# Side-chain swaps in a minibinder against a Ralstonia DUF427 domain-containing protein

The target is a DUF427 domain-containing protein from Ralstonia.

Target sequence: MPDTELASPIAVEINPRRVTVTFNGHTIADTRAARTLRERSLPPVLYIPRDDVRMNLLERTQHHTRCPYKGQASYYTIVAGDERATNAVWTYEHPIPAAEQVAGMLAFYPNIVTIAEE

Starting binder sequence: GLEEFLRGLNLENADEAAEEIRKEIDAFKDLIEHYPSSQYQEIKREVVDFLVENLPEFFNSEEQLEQFREFLEREFQRIIREFEARQ

Backbone model:
Amino acid sequence: MPDTELASPIAVEINPRRVTVTFNGHTIADTRAARTLRERSLPPVLYIPRDDVRMNLLERTQHHTRCPYKGQASYYTIVAGDERATNAVWTYEHPIPAAEQVAGMLAFYPNIVTIAEE
Amino acid sequence: GLEEFLRGLNLENADEAAEEIRKEIDAFKDLIEHYPSSQYQEIKREVVDFLVENLPEFFNSEEQLEQFREFLEREFQRIIREFEARQ
């Protein structure tokens, strides 16, 4: 293995705290099984298991992005009450190995939703 | 671009360096996809510092490392401007 290969910038840890996600007065997610993904020294991103997300408030879109460390991200729009947040949720359904620990889990933009940890 | 920059430095492992640097440029694009624009300059600093700190073995001098840092700063700033223009 070449000695010049850079170390993976991604670390994932189990987050045992209660994590809630709220949008337009609706609870979108409520979990004690989130995982915290840290990429470099940047603020961590919480990934929430689908079983703890109100998926009926989410509409899958055709938007996609790609990360060389995580793979292809798929997106959902949040629809809650009379408000929509377009492409406000992303997920890696078939991630590259470095991100396998968050496969299929959902992440939310913290500037669009309210995320609370207790 | 990147290949021209590296060729100008006459590095022994230019292809390997280019591969790692290109991967990090693509990772930078993904990072700014998922963070607010208020954090773009911090993201740039983090990625530039990481590359300069972790790839010194590709470069033969402090001058080459400084040229590398300057190249990355310009390239990432160009990418930020492109993202902001897509608003």

Nothing here was measured; structures and outcomes alike are computed predictions.

## Trial 1: Asn13 to Tyr

Due to the swap of Asn13 to Tyr, the predicted interaction is undermined relative to the template, meaning the best design so far, here the starting binder. Asn13 lies in a binder loop with no steady target contact, yet with Tyr the binder cannot be placed reliably. The contacts do not explain this, and Asn13 stays.

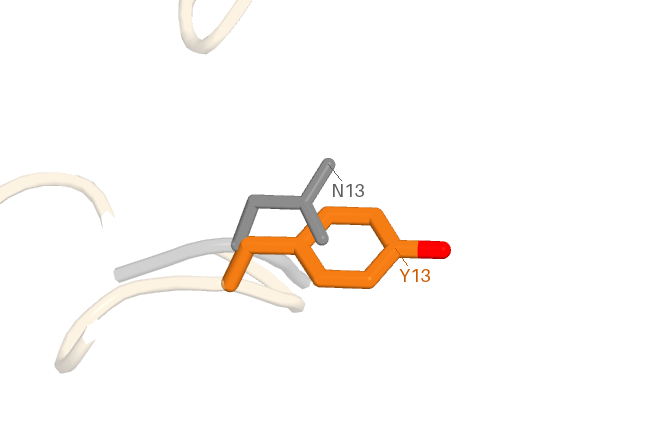
Asn13 to Tyr on the template's pose, old side chain gray and new orange; target residues, blue elsewhere, are too distant to draw. Here and below, any dashes link polar atoms that lie close in one sampled model; some don't hold up in repeat predictions, and the text doesn't count them.

## Trial 2: Lys23 to Pro

Taken on its own, Lys23 to Pro appears to disfavor predicted binding. Lys23, in the binder's second helix, rests against target Pro68 and Tyr69, whereas the variant has no dependable binding mode. Proline lacks a backbone amide hydrogen and may distort the helix. The template is unchanged.

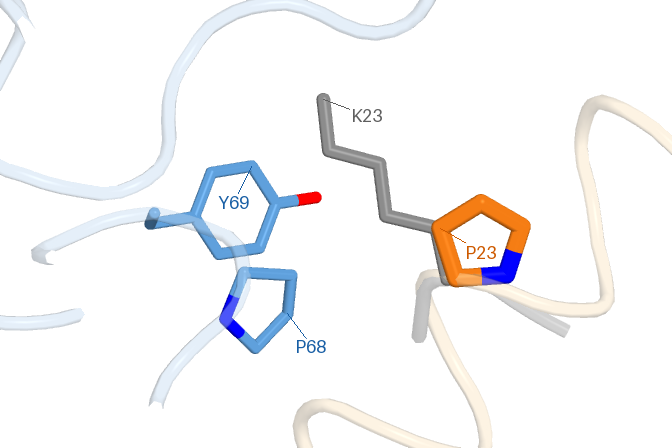
Lys23 to Pro on the template's pose, beside target Pro68 and Tyr69.

## Trial 3: Glu46 to Val

Carrying Glu46 to Val, the design is predicted to bind more strongly than the template. Glu46, in the binder's third helix, only grazes target Ser41 and Leu42. Valine packs against Leu42, although binder Val47 loses its packing on target Arg40. A nonpolar side chain probably suits the leucine better than a carboxylate does. This variant becomes the template.

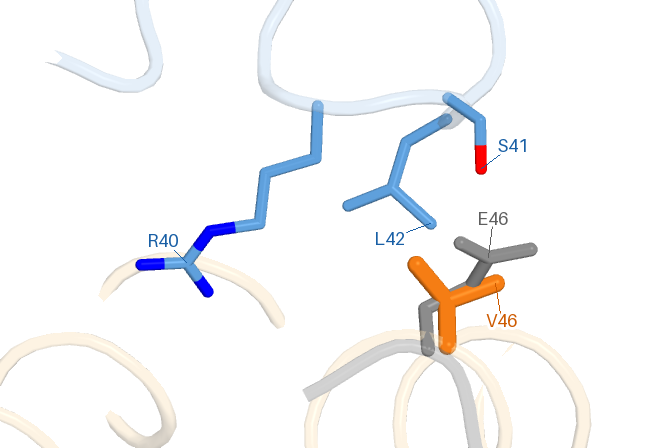
Glu46 to Val, with target Arg40, Ser41 and Leu42.

## Trial 4: Glu24 to Met and Glu33 to Ile

For Glu24 to Met with Glu33 to Ile, predicted affinity declines steeply from the template. Binder Glu24 forms a salt bridge with target Arg40, hydrogen-bonds to Tyr69 and lies against Leu6. Binder Glu33 meets target Thr65 and makes a backbone hydrogen bond to Tyr109. The variant's placement is uncertain. Methionine cannot reproduce the salt bridge, a plausible cause, but neither swap is tested alone. Both are dropped.

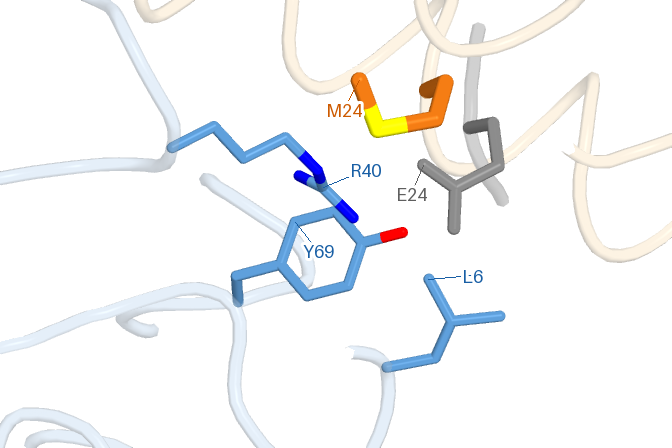
Glu24 to Met, with target Leu6, Arg40 and Tyr69.

## Trial 5: Leu55 to Asn

In short, Leu55 to Asn is expected to give much worse binding. Leu55, in the binder's third helix, contacts target Leu6, and with asparagine no convincing complex emerges. A polar amide is probably a poor substitute in this hydrophobic pairing and may also unsettle the binder's fold. Leu55 stays.

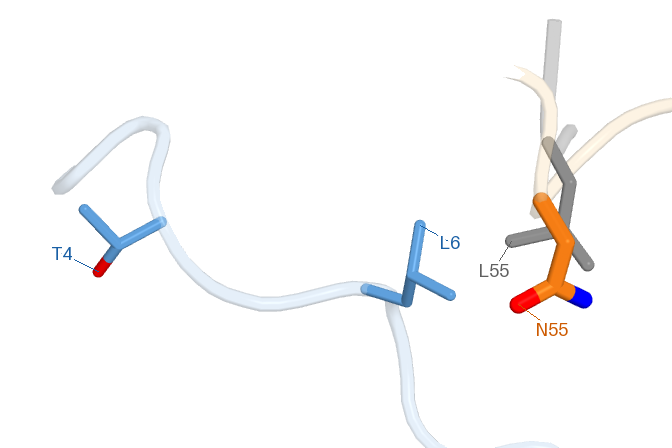
Leu55 to Asn, with target Thr4 and Leu6.

## Trial 6: His34 to Asn and Val47 to Ala

Due to His34 to Asn and Val47 to Ala, the modelled interaction is severely undermined. Binder His34 hydrogen-bonds to target Tyr75 and nestles against Trp90 and Tyr109, while binder Val47 merely brushes target Arg40. The variant finds no reliable position. Losing a ring among aromatic neighbors is a possible reason, though the alanine could contribute. Neither swap is kept.

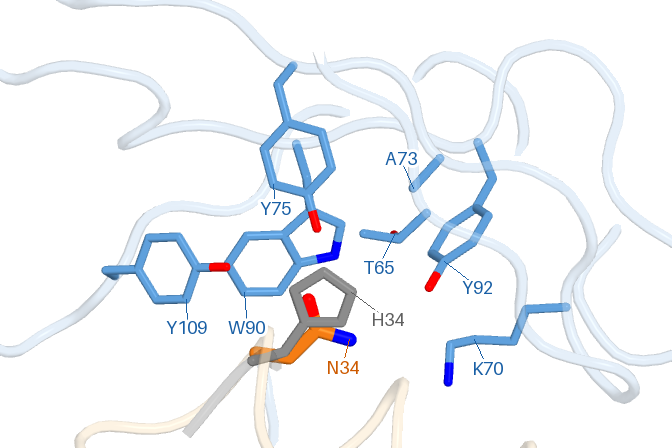
His34 to Asn, with target residues including Tyr75, Trp90 and Tyr109.

## Trial 7: Tyr35 to Leu and Leu55 to Ser

Taken together, Tyr35 to Leu and Leu55 to Ser appear to disfavor predicted binding. From a binder loop, Tyr35 covers target Leu42 and Pro43 and hydrogen-bonds to the Pro43 backbone; binder Leu55 meets target Leu6. The new complex is poorly defined. Leucine has no hydroxyl and serine offers little nonpolar surface, so either could be responsible. The template stands.

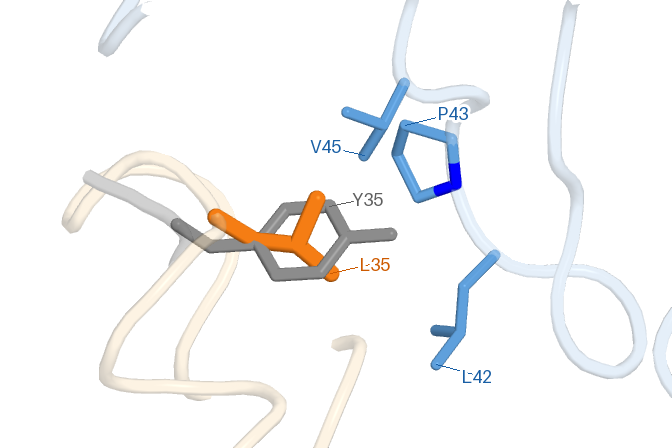
Tyr35 to Leu, with target Leu42, Pro43 and Val45.

## Trial 8: Leu31 to Ser and Glu33 to Met

Carrying Leu31 to Ser and Glu33 to Met, the design is predicted to bind about as well as the template. In the binder's second helix, position 31 trades packing on target Glu39 and Leu42 for a hydrogen bond to Glu39. Position 33 still touches target Thr65 but no longer makes its backbone bond to Tyr109. Elsewhere, binder Phe50 gains target Arg40, while binder Val46 loses target Leu42. Gains and losses may cancel, and the pair is not adopted.

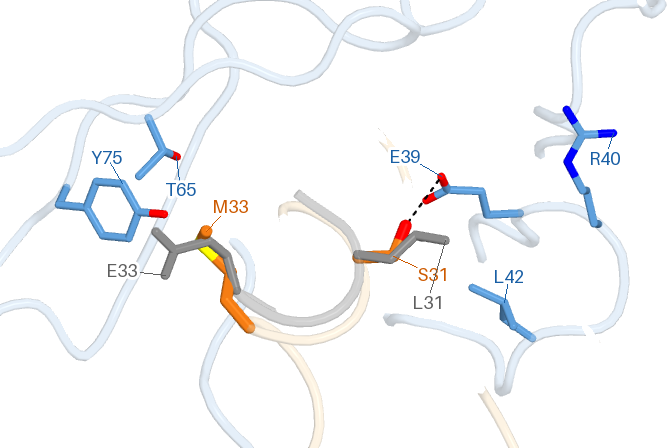
Leu31 to Ser and Glu33 to Met, with target residues including Glu39, Leu42 and Thr65.

## Trial 9: His34 to Tyr and Leu55 to Ser

For His34 to Tyr with Leu55 to Ser, computed affinity falls far below the template's. The swaps replace the histidine bonded to target Tyr75 and the leucine against target Leu6, leaving no trustworthy arrangement. Tyrosine may be too bulky here, but its effect cannot be separated from that of serine. Both are discarded.

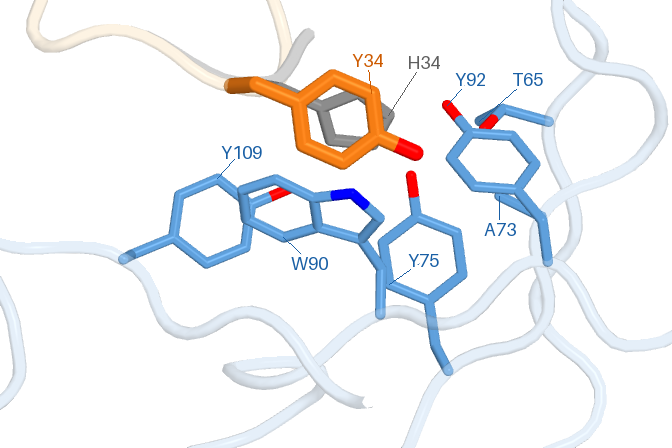
His34 to Tyr on the template's pose, near target Tyr75, Trp90 and Tyr109.

## Trial 10: Leu31 to Lys

Put briefly, Leu31 to Lys is predicted to worsen binding. Binder Leu31 sits against target Glu39 and Leu42. Lysine could in principle pair with the glutamate, but no credible complex results. Since serine is tolerated here alongside Met33, the difficulty may be lysine's length or its charge near target Arg40. Leu31 stays.

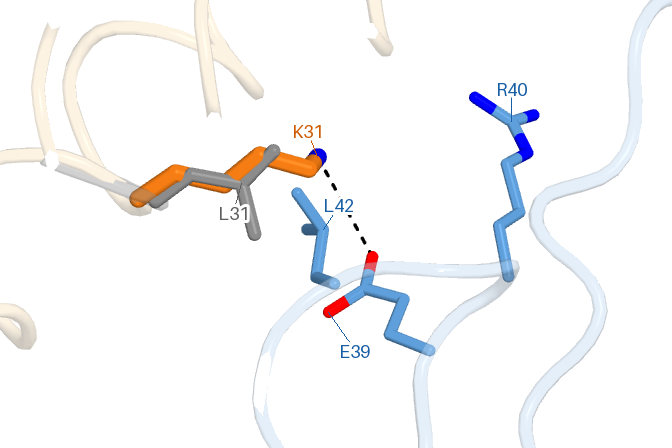
Leu31 to Lys, with target Glu39, Arg40 and Leu42.

## Trial 11: Ala27 to Tyr

Due to Ala27 to Tyr, the predicted interaction is reinforced. Ala27, in the binder's second helix, reaches only target Pro68 and Tyr69. Tyrosine keeps both, adds packing against Glu39, Arg40 and Cys67, and hydrogen-bonds to Glu39. Nearby, binder Asp30 loses its salt bridge to target Lys70 and gains a hydrogen bond to Thr65. The ring seems to fill space that alanine leaves empty, and this variant becomes the template.

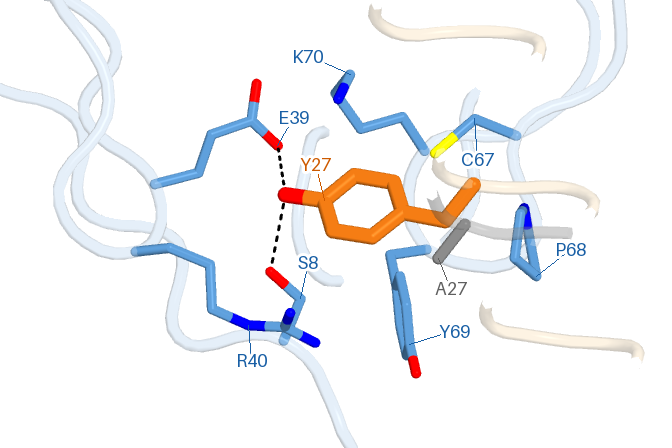
Ala27 to Tyr, with target residues including Glu39, Arg40, Cys67, Pro68 and Tyr69.

## Trial 12: Tyr35 to Ile

Taken on its own, Tyr35 to Ile appears to disfavor modelled binding strongly. In this template, binder Tyr35 lies against target Pro43 and Val45, with hydrogen bonds involving backbone atoms to Pro43 and Tyr109. With isoleucine, the binder's position is unresolved, suggesting that nonpolar bulk cannot replace the ring and its hydroxyl. Tyr35 is retained.

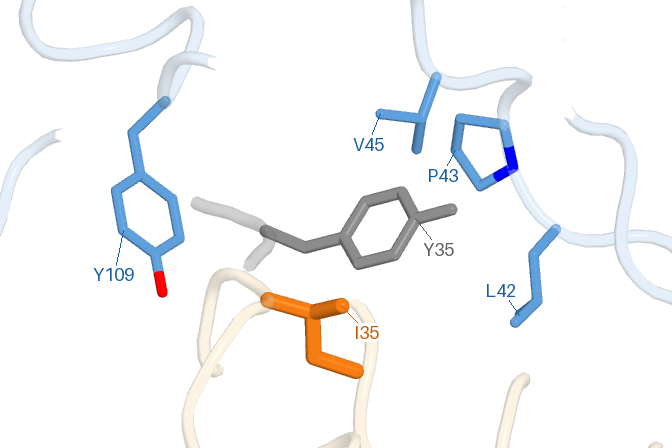
Tyr35 to Ile, with target Leu42, Pro43, Val45 and Tyr109.

## Trial 13: Glu20 to Ile and Glu42 to Met

Carrying Glu20 to Ile and Glu42 to Met, the design is expected to bind more strongly than the template. Ile20, in the binder's second helix, contacts target Leu6 as the glutamate does. Met42, in the third, reaches target Leu42 and Pro43, whereas Glu42 has no steady partner. Binder Glu16 also no longer sits near the like charge of target Asp3, though binder Asp30 loses hydrogen bonds to target Thr65 and Tyr92. Both swaps plausibly match nonpolar surfaces better, but neither can be credited alone. The pair enters the template.

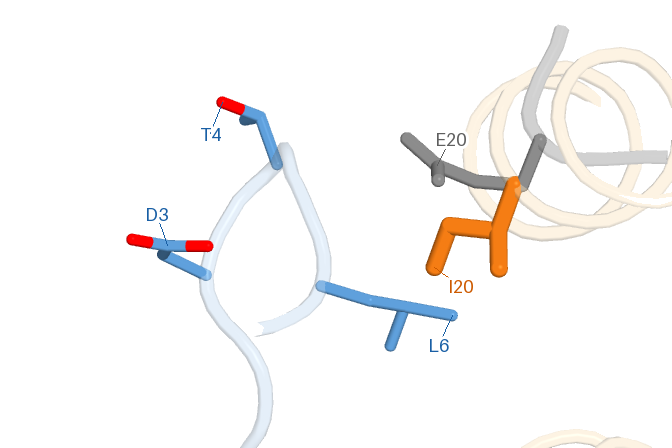
Glu20 to Ile, with target Asp3, Thr4 and Leu6.

## Trial 14: Ile32 to Leu

For Ile32 to Leu, predicted affinity shows no real departure from the template. Neither side chain makes lasting target contact from this site in the binder's second helix, and their similar chemistry probably leaves the fold undisturbed. The template keeps Ile32.

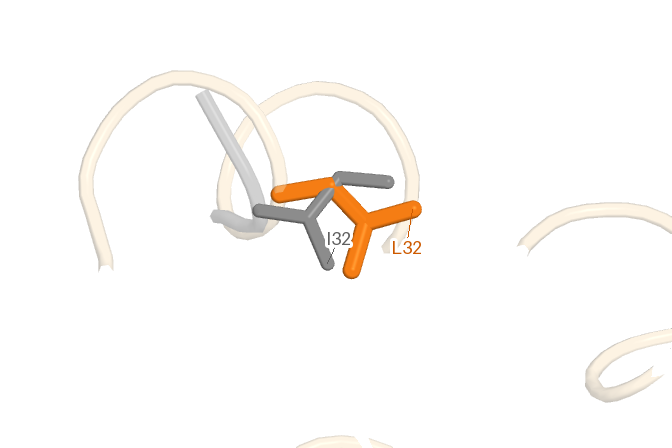
Ile32 to Leu, with no target residue near enough to draw.

## Trial 15: Asp26 to Pro

In brief, Asp26 to Pro is predicted to make binding far worse. Binder Asp26 skims target Pro68, and proline only lightly touches Arg66 and Pro68. Elsewhere, binder His34 gains target Tyr109 and binder Val46 loses target Arg40. These small shifts hardly explain the decline; strain from proline within the second helix is a likelier cause. The swap is dropped.

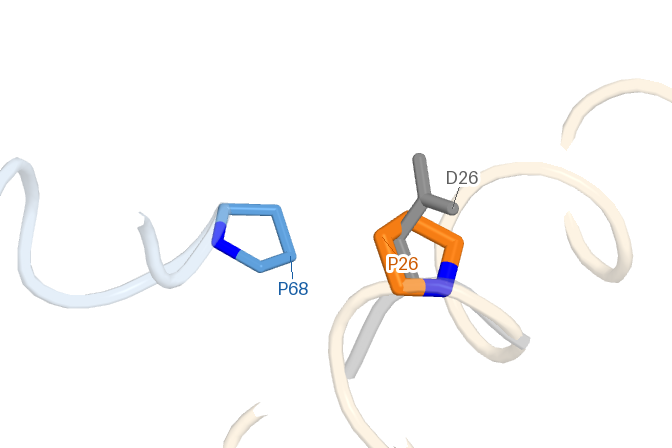
Asp26 to Pro, with target Pro68.

## Trial 16: Tyr27 to Arg

Due to Tyr27 to Arg, the computed interaction is greatly undermined. Arginine forms a salt bridge with target Glu39, but brings positive charge close to target Arg40 and gives up the tyrosine's contacts with Pro9 and Cys67. Binder Met42 and Val46 also lose packing on target Leu42 and Arg40, respectively. Repulsion and poorer packing apparently outweigh the new ion pair, so Tyr27 stays.

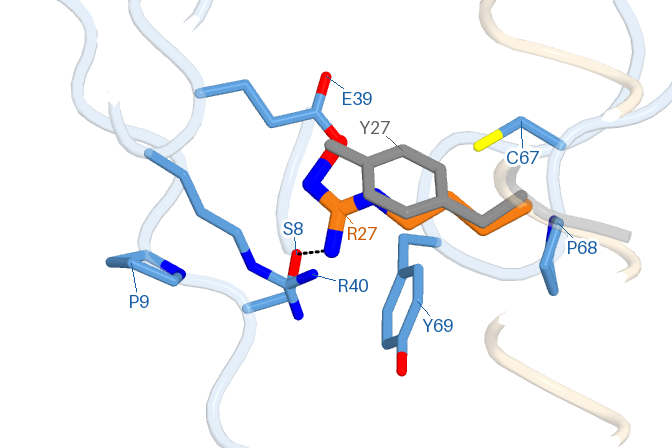
Tyr27 to Arg, with target residues including Pro9, Glu39, Arg40 and Cys67.

## What the target wants from a binder

The top-ranked design is that of trial 13, which carries Glu20 to Ile, Ala27 to Tyr, Glu42 to Met and Glu46 to Val. It is predicted to bind far better than the starting binder, with a confidently modelled interface.

Final binder sequence: GLEEFLRGLNLENADEAAEIIRKEIDYFKDLIEHYPSSQYQMIKRVVVDFLVENLPEFFNSEEQLEQFREFLEREFQRIIREFEARQ

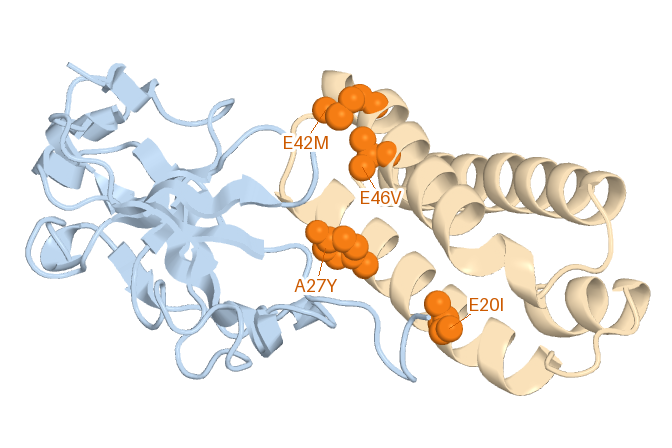
The final complex, target pale blue and binder pale orange, with side chains that differ from the start as orange spheres.

The predictions favor tyrosine at binder position 27, packed against target Arg40, Cys67, Pro68 and Tyr69 and hydrogen-bonded to Glu39, and another at position 35, bonded to the target's Pro43 backbone. They also favor nonpolar side chains around two target leucines: binder Leu55 and Ile20 at Leu6, and binder Val46 and Met42 at Leu42, with Ile20 and Met42 supported only as a pair. Binder Glu24, facing target Arg40 and Tyr69, and binder His34, facing target Tyr75 and Trp90, seem worth keeping, though that evidence also comes from paired swaps.

The predictions disfavor proline at binder positions 23 and 26, arginine at 27 or lysine at 31 despite the nearby target Glu39, an aliphatic residue at 35, and a small polar one at 55.